# Reshaping a minibinder against a Myxococcota Thiaminase-2/PQQC domain protein

The binder covered a mostly helical surface of a Thiaminase-2/PQQC domain-containing protein from Myxococcota, where methionines and other nonpolar side chains lie among charged ones. The binder itself had 64 residues, forming two helices joined by an aspartate-rich loop.

Target sequence: MKRVLDHIEKKKQELSRSSFLSFIEDSTIEARERFAFVPCLAPFAMAFMDLNKYVIRDDVSEDPVQQMINIHSREEDEHWRMYVKDLRTLNMNTTMDLASVLRMLWGKHCRRTRMLAYELTRLVTRHPDPRIRFLIVEAVEGTADVAFDAFCKAAEDFEAQTGKKLHYFGKTHDMMEANHTITSDAVEEMMTRYELTEEQLAEALDAVDEVYTLFQGMFDELLEYALWTGNFHRDMSGMGKWAEISWPTATM

Starting binder: QKEKERKKLLKKLRKLAEEFKELMDKFFDDDDDDDDDDEFYEEYKKIMKKINKTIVQLLELDFS

This is the structural model for those sequences.
Amino acid sequence: MKRVLDHIEKKKQELSRSSFLSFIEDSTIEARERFAFVPCLAPFAMAFMDLNKYVIRDDVSEDPVQQMINIHSREEDEHWRMYVKDLRTLNMNTTMDLASVLRMLWGKHCRRTRMLAYELTRLVTRHPDPRIRFLIVEAVEGTADVAFDAFCKAAEDFEAQTGKKLHYFGKTHDMMEANHTITSDAVEEMMTRYELTEEQLAEALDAVDEVYTLFQGMFDELLEYALWTGNFHRDMSGMGKWAEISWPTATM
Amino acid sequence: QKEKERKKLLKKLRKLAEEFKELMDKFFDDDDDDDDDDEFYEEYKKIMKKINKTIVQLLELDFS
């Protein structure tokens, strides 16, 4: 397992250098504008609970690794409530009618983000072995680790500017990510004692690569959404170098 | 013997999961005051330490 955990660390470093996270961490952009991506995140932020509760969790299993995965899935049950709270704090609870919101979220600008939970469901279902599922969950948590580190910095700037605290994007969620049992040093050390066959190793490395391909796709879409001039939450003034990025506005 | 210890650890995990949910419900039901965030963080970390210790003990049964 150690080789796969090391590979996850490599993929985390690559993801941390994404254009999306560079945008989020750019303190020359007003903090509110760095959160312009937030409405596009809704399909994944909301569906992640269902992924954990109905796909990853297997409460009838007696396997100790699956039981660890089950408890981790419960750590994730309430995170969507922070996301909804932050939408309110960011003043993104618009008076738009329901049909307009659905057309946006099921439109071209949110497709990769909307499909992410379905793609992760397919990936987890394809790999029923709890040892492989552990590594898929570690890979997903690795994406959260780098993302919420960046979001928390932007949320600190937002709080300094507005006096308003963010929870999903702020210190509260970042603290929760730092304290997950499944990513703790003690658990990871214990998990390195499980041996993988060469076939299992190849399977795990391919699954990790798929996780990071999917999350990079979502990060690209979140940045595109944040820079989209037709976005009802966007003012492109003050975006500097980011305003010069040409994004396709044609339908996909 | 190991099966008896496994059942004991699983029962402890279920109780800790219930305590965790109660903490989270309290946090989200009483979210009008940010002055208590440090207390919530300390309670959160405390429950997670108990969960972590219990998980490590459960995993150790696979290697004994």
């Amino acid at each position: 397992m150690k080789r796969v955990l090391d590979h996850i660390e490599k993929k985390k470093q690559e993801l941390s250098r994404s254009s999306f996270l560079s945008f989020i961490e750019d303190s020359t952009i007003e903090a509110r504008e760095r959160f312009a991506f937030v409405p596009c995140l809704a399909p994944f932020a909301m569906a992640f609970m269902d992924l954990n509760k109905y796909v990853i969790r297997d409460d009838v299993s007696e396997d100790p690794v699956q039981q660890m995965i089950n408890i981790h899935s419960r750590e994730e049950d309430e995170h969507w409530r922070m996301y909804v709270k932050d939408l309110r704090t960011l003043n993104m609870n618009t008076t738009m009618d329901l049909a307009s919101v659905l057309r946006m979220l099921w439109g071209k600008h949110c497709r990769r983000t909307r499909m992410l939970a379905y793609e992760l469901t397919r990936l987890v279902t394809r790999h029923p072995d709890p040892r492989i599922r552990f590594l898929i969950v570690e890979a997903v948590e690795g994406t959260a680790d780098v993302a919420f580190d960046a979001f928390c910095k932007a949320a600190e700037d937002f709080e300094a500017q507005t006096g308003k605290k963010l929870h999903y994007f702020g210190k509260t969620h970042d603290m929760m990510e730092a304290n997950h049992t499944i990513t703790s040093d003690a658990v990871e050390e214990m998990m390195t004692r499980y041996e993988l066959t060469e076939e299992q190793l190849a399977e795990a490395l391919d699954a990790v690569d798929e996780v990071y391909t999917l999350f990079q796709g979502m990060f690209d879409e979140l940045l595109e959404y944040a820079l989209w001039t037709g976005n009802f939450h966007r003012d492109m003034s003050g975006m500097g170098k980011w305003a010069e990025i040409s994004w396709p506005t044609a339908t996909m | 013997q190991k099966e008896k210890e496994r059942k004991k650890l699983l029962k402890k995990l279920r109780k800790l999961a219930e305590e965790f949910k109660e903490l989270m419900d309290k946090f989200f039901d009483d979210d009008d005051d940010d002055d208590d965030d440090d207390e919530f963080y300390e309670e959160y970390k405390k429950i997670m330490k108990k969960i972590n210790k219990t998980i490590v003990q459960l995993l150790e049964l696979d290697f004994s």

All structures and outcomes here were computed, and none was confirmed by experiment. Each variant was compared with the parent sequence, meaning the best design up to that point.

## 1. Phe40→Leu, Val56→Ile, Phe63→Leu

These swaps in the second helix left predicted affinity about level, and the parent sequence stayed. Leu40 lost the phenylalanine's contact with target Met176, Ile56 reached target Val187 as well as Ala186, and Leu63 kept target Arg193 and Tyr194 but not Met190. Gains and losses may have cancelled.

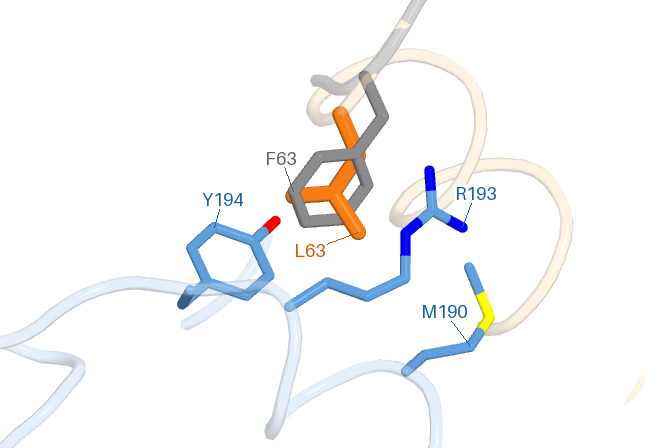
Phe63→Leu beside target Met190, Arg193 and Tyr194, with the old side chain gray, the new one orange and target residues blue. In every panel, a dashed line is a polar contact in that particular model; the description keeps to bonds found in a majority of the models.

## 2. Phe63→Leu

Predicted affinity rose with this swap alone, making it the new parent sequence. Near the binder's C-terminus, leucine touched the same target residues as phenylalanine: Met190, Arg193 and Tyr194. Binder Leu59 and Asp62 now also rested against Tyr194, so the smaller side chain may have let this end settle more snugly.

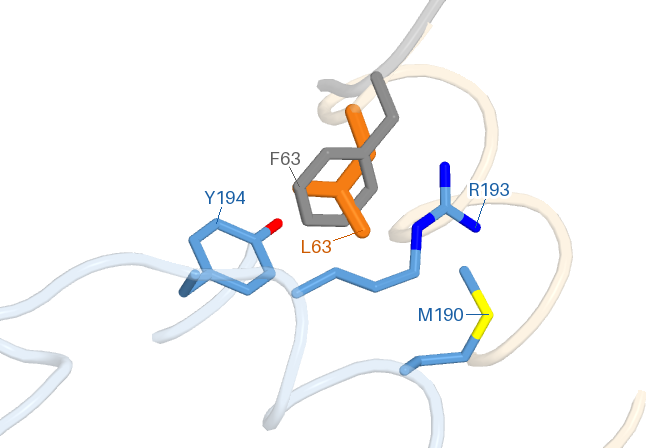
Phe63→Leu with target Met190, Arg193 and Tyr194.

## 3. Lys21→Met, Phe40→Leu, Tyr41→Met

Predicted affinity fell, and the swaps were dropped. In the first helix, Met21 could not keep the lysine's salt bridge to target Glu78. In the second, Leu40 again lost target Met176, while Met41 retained only target Met175, giving up Lys171 and the hydrogen bonds to Thr172. Any of these losses could have contributed.

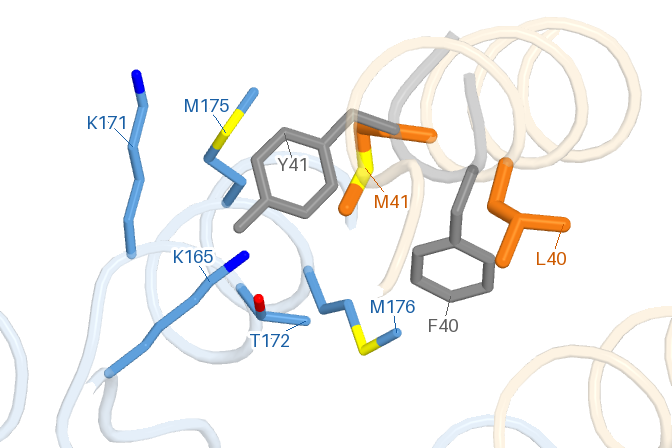
Tyr41→Met and Phe40→Leu near target Lys171, Thr172, Met175 and Met176.

## 4. Arg6→Leu, Met48→Gln, Asp62→Val

This set also lowered predicted affinity and was discarded. Near the N-terminus, Leu6 gave up arginine's salt bridge and hydrogen bond to target Glu62. Midway along the second helix, Gln48 traded methionine's packing against target Glu75 and Asn179 for a hydrogen bond to Glu75. Val62 lost target Tyr194, whose hydroxyl a valine side chain cannot hydrogen-bond.

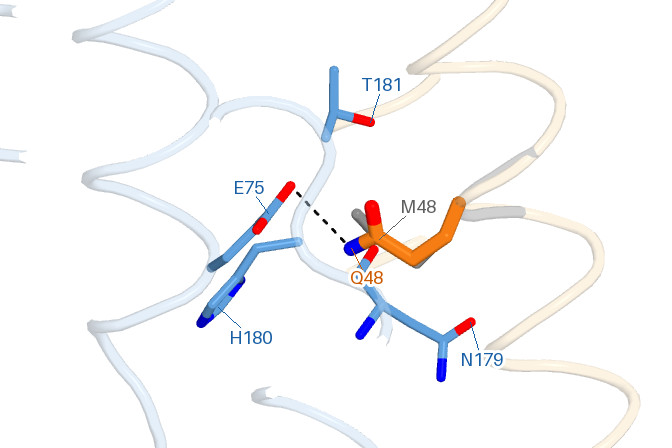
Met48→Gln near target Glu75, Asn179 and Thr181.

## 5. Asp25→Arg, Met48→Gln, Ile55→Ser

Predicted affinity hardly moved, so the parent sequence stood. In the first helix, Arg25 removed both a likely repulsion from target Glu78 and a salt bridge to target Arg81, perhaps an even trade. Gln48 hydrogen-bonded to target Glu75 and the Asn179 backbone, and the small Ser55 still touched target Met68.

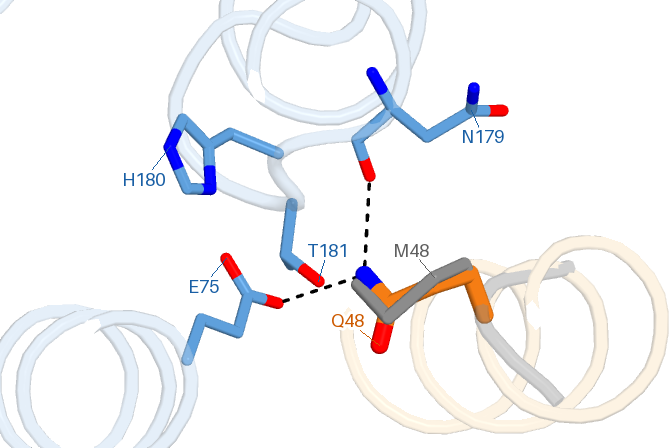
Met48→Gln with target Glu75 and Asn179.

## 6. Phe27→Ala, Phe28→Leu, Leu58→Arg

The result was essentially unchanged predicted affinity, and nothing was carried forward. At the end of the first helix, Ala27 lost target His167 and Thr172, while Leu28 held target Arg81 and Met82 but not Glu78. Arg58 stayed against target Pro64 and added a hydrogen bond to Gln67, possibly offsetting the loss of both rings.

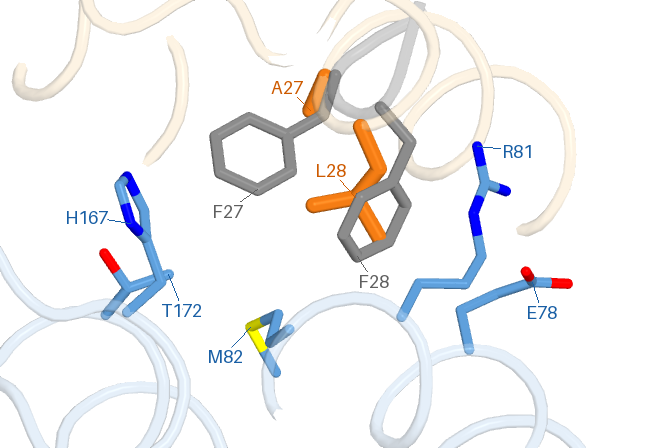
Phe28→Leu and Phe27→Ala near target Glu78, Arg81, Met82, His167 and Thr172.

## 7. Phe28→Ile, Asp33→Asn, Leu59→Ile

Here predicted affinity fell, leaving the parent sequence in place. Ile28 reached only target Arg81, and neutral Asn33 lost the loop's salt bridge to target Lys85. Late in the second helix, Ile59 gained target Pro64 and Val65 but lost Met191. Isoleucine branches closer to the backbone than leucine, which may fit these sites less well.

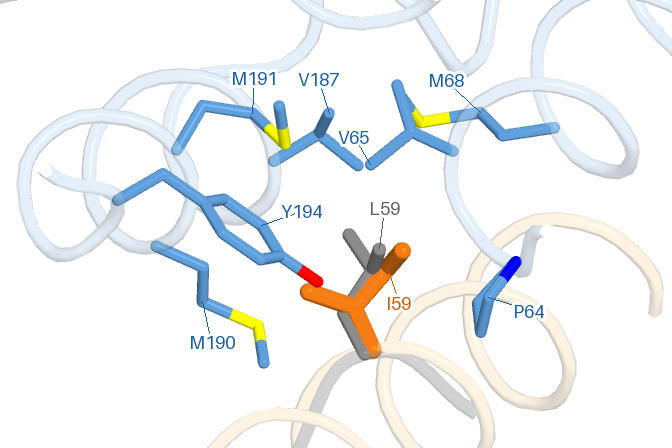
Leu59→Ile among target Pro64, Val65, Met190, Met191 and Tyr194.

## 8. Tyr41→Glu, Leu59→Val, Asp62→Val

A fall in predicted affinity ruled this combination out. Glu41 kept only target Met175 of the tyrosine's partners. The shorter Val59 touched target Ala186 and Met190 but no longer Met191 or Tyr194, and Val62 lost Tyr194 too. Both ends of the second helix appeared to loosen.

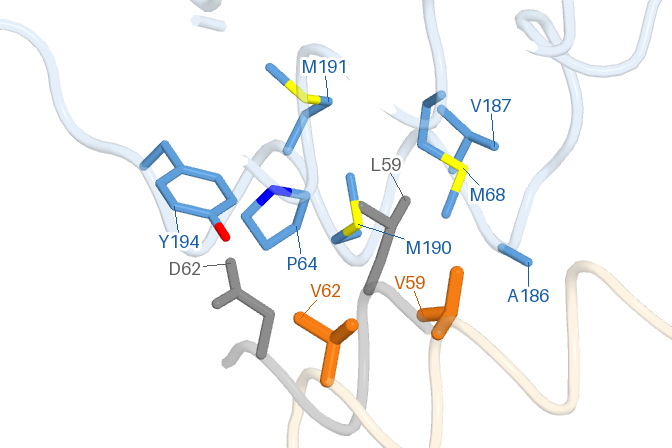
Leu59→Val and Asp62→Val near target Pro64, Ala186, Met190, Met191 and Tyr194.

## 9. Lys11→Glu, Tyr41→Gln, Met48→Gln

Predicted affinity held roughly steady, and the parent sequence was retained. Binder position 11 had no lasting target contact with either charge. Gln41 touched only target Met175, while Gln48 hydrogen-bonded to target Glu75 and Thr181. Those bonds may have compensated, or the tyrosine's own hydrogen bonds may have been worth little.

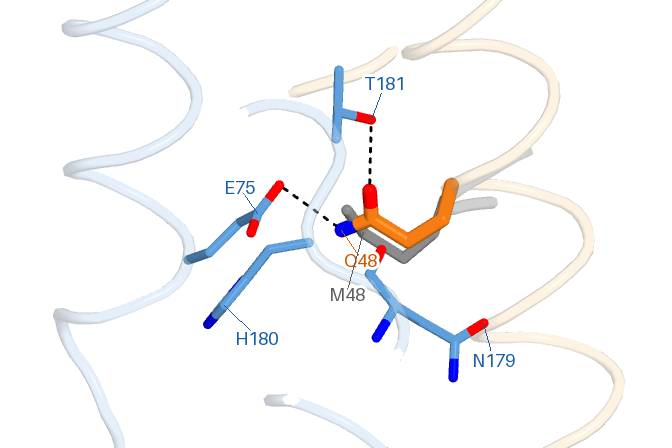
Met48→Gln with target Glu75 and Thr181.

## 10. Leu10→Tyr, Ala17→Met, Tyr41→Phe

Predicted affinity rose, and all three swaps entered the parent sequence. In the first helix, Tyr10 kept target Gln67 and added a hydrogen bond to the backbone of target Glu62. Met17 lay against target Ile71 and Arg74, which alanine had only grazed, plausibly filling a gap. Phe41 lost the hydrogen bonds but still covered target Lys171, Thr172 and Met175. No single swap could be credited.

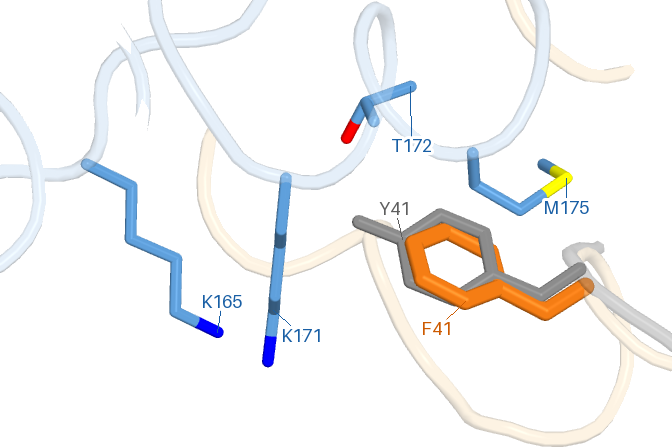
Tyr41→Phe against target Lys171, Thr172 and Met175.

## 11. Met17→Leu, Phe41→Glu, Leu59→Ile

Predicted affinity fell sharply, and the variant was set aside. Leu17 preserved the contacts with target Ile71 and Arg74. Glu41, however, lost target Lys171 and Thr172, and Ile59 again missed target Met191. The second helix's thinner nonpolar packing was a plausible cause.

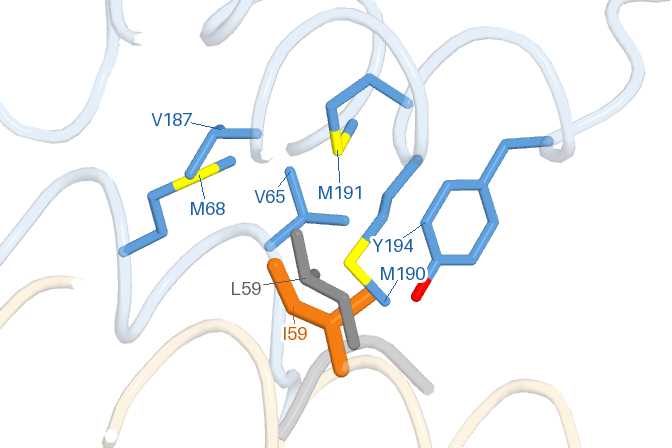
Leu59→Ile near target Met190, Met191 and Tyr194.

## 12. Tyr10→Leu, Met17→Asp, Asp30→Leu

With these swaps predicted affinity declined, so none was kept. Leu10 had no hydroxyl for the backbone of target Glu62. Asp17 formed a salt bridge with target Arg74 but left Ile71, and an exposed charge pair may repay little of the lost packing. Loop position 30 had no persistent target contact either way.

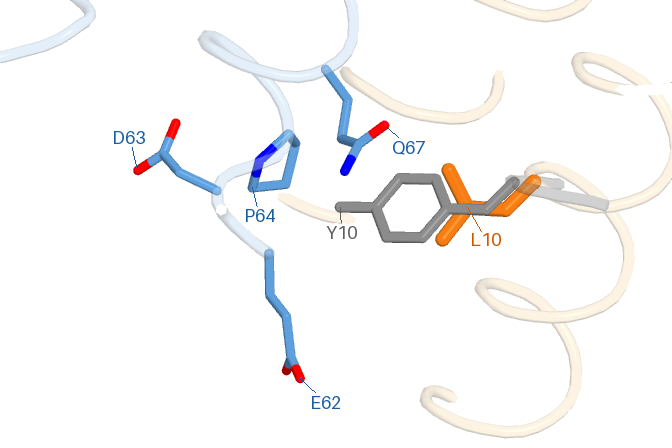
Tyr10→Leu near target Glu62 and Gln67.

## 13. Phe20→Gly

This single swap lowered predicted affinity and was not adopted. In the middle of the first helix, Phe20 had lain against target Glu75, whereas glycine had no side chain to offer and tends to destabilize helices. Salt bridges from binder Lys21 and Asp25 to target Glu78 and Arg81 reappeared but evidently did not compensate.

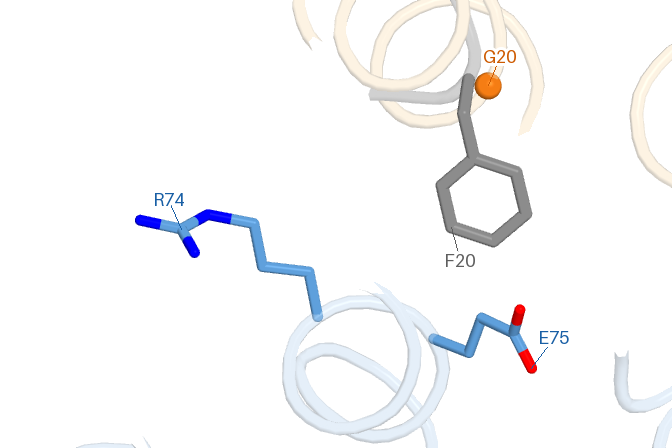
Phe20→Gly beside target Arg74 and Glu75.

## 14. Phe41→Tyr, Lys45→Ile, Leu59→Met

A large fall in predicted affinity followed, and the parent sequence stayed. Tyr41 regained its hydrogen bonds to target Thr172, and Ile45 touched target Met175 as lysine had. Met59 held target Met190 and Met191 but lost Tyr194, while binder Leu58 and Leu63 slipped off target Pro64 and Met190, respectively. These modest changes did not fully explain so large a drop.

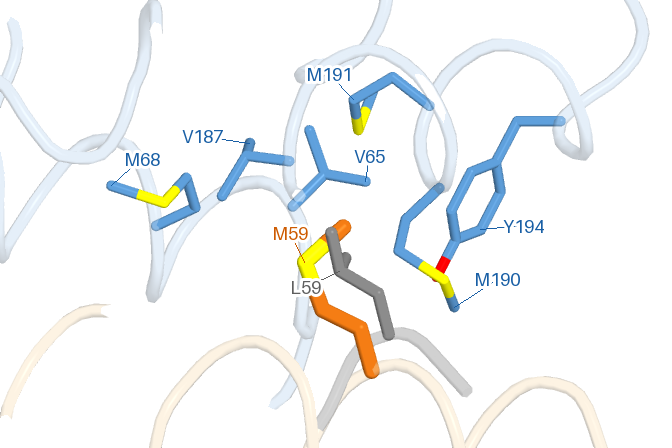
Leu59→Met near target Met190, Met191 and Tyr194.

## 15. Phe28→Asn, Leu58→Lys, Asp62→Asn

Predicted affinity fell, and these swaps were left out. Small, polar Asn28 kept only target Arg81, and Lys58 exchanged packing against target Pro64 for a hydrogen bond to Gln67. Asn62 still hydrogen-bonded to target Tyr194 but no longer lay against it. Lost packing probably outweighed the new polar contact.

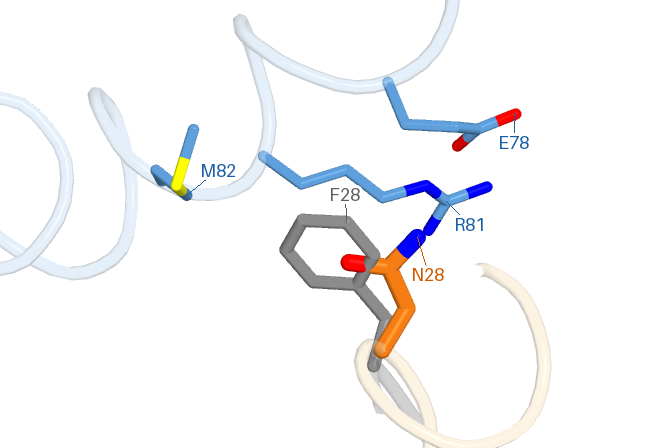
Phe28→Asn near target Glu78, Arg81 and Met82.

## The resulting design and what this target wants

The best design was variant 10, carrying Leu10→Tyr, Ala17→Met, Tyr41→Phe and Phe63→Leu. Its predicted affinity was far above the starting binder's, and its interface was modelled with confidence.

Final binder: QKEKERKKLYKKLRKLMEEFKELMDKFFDDDDDDDDDDEFFEEYKKIMKKINKTIVQLLELDLS

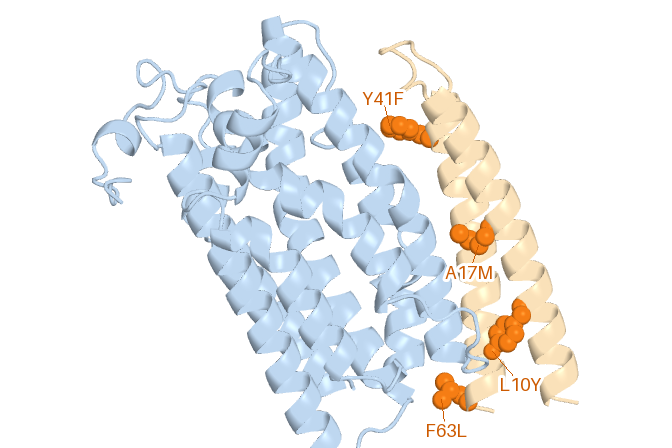
The whole final complex, with the target pale blue, the binder pale orange and side chains that differ from the start as orange spheres.

The predictions favored broad, mostly nonpolar packing from both helices. On the first, that meant Tyr10 by target Glu62 and Gln67, Met17 over target Ile71 and Arg74, Phe20 against target Glu75, and a side chain at 28 able to reach target Met82. On the second, they favored phenylalanines at 40 and 41 over the target's Lys171 to Met176 stretch, with Leu59, Asp62 and Leu63 gathered around target Tyr194. Gln48, Ser55 and Ala27 were tolerated in some combinations.

The predictions argued against glycine at binder position 20, glutamate at 41, aspartate at 17, and replacing Leu59 or Asp62, since every variant with such a change fell. Only the swaps at 20 and 63 were tested alone, so the other preferences remain inferences from combinations.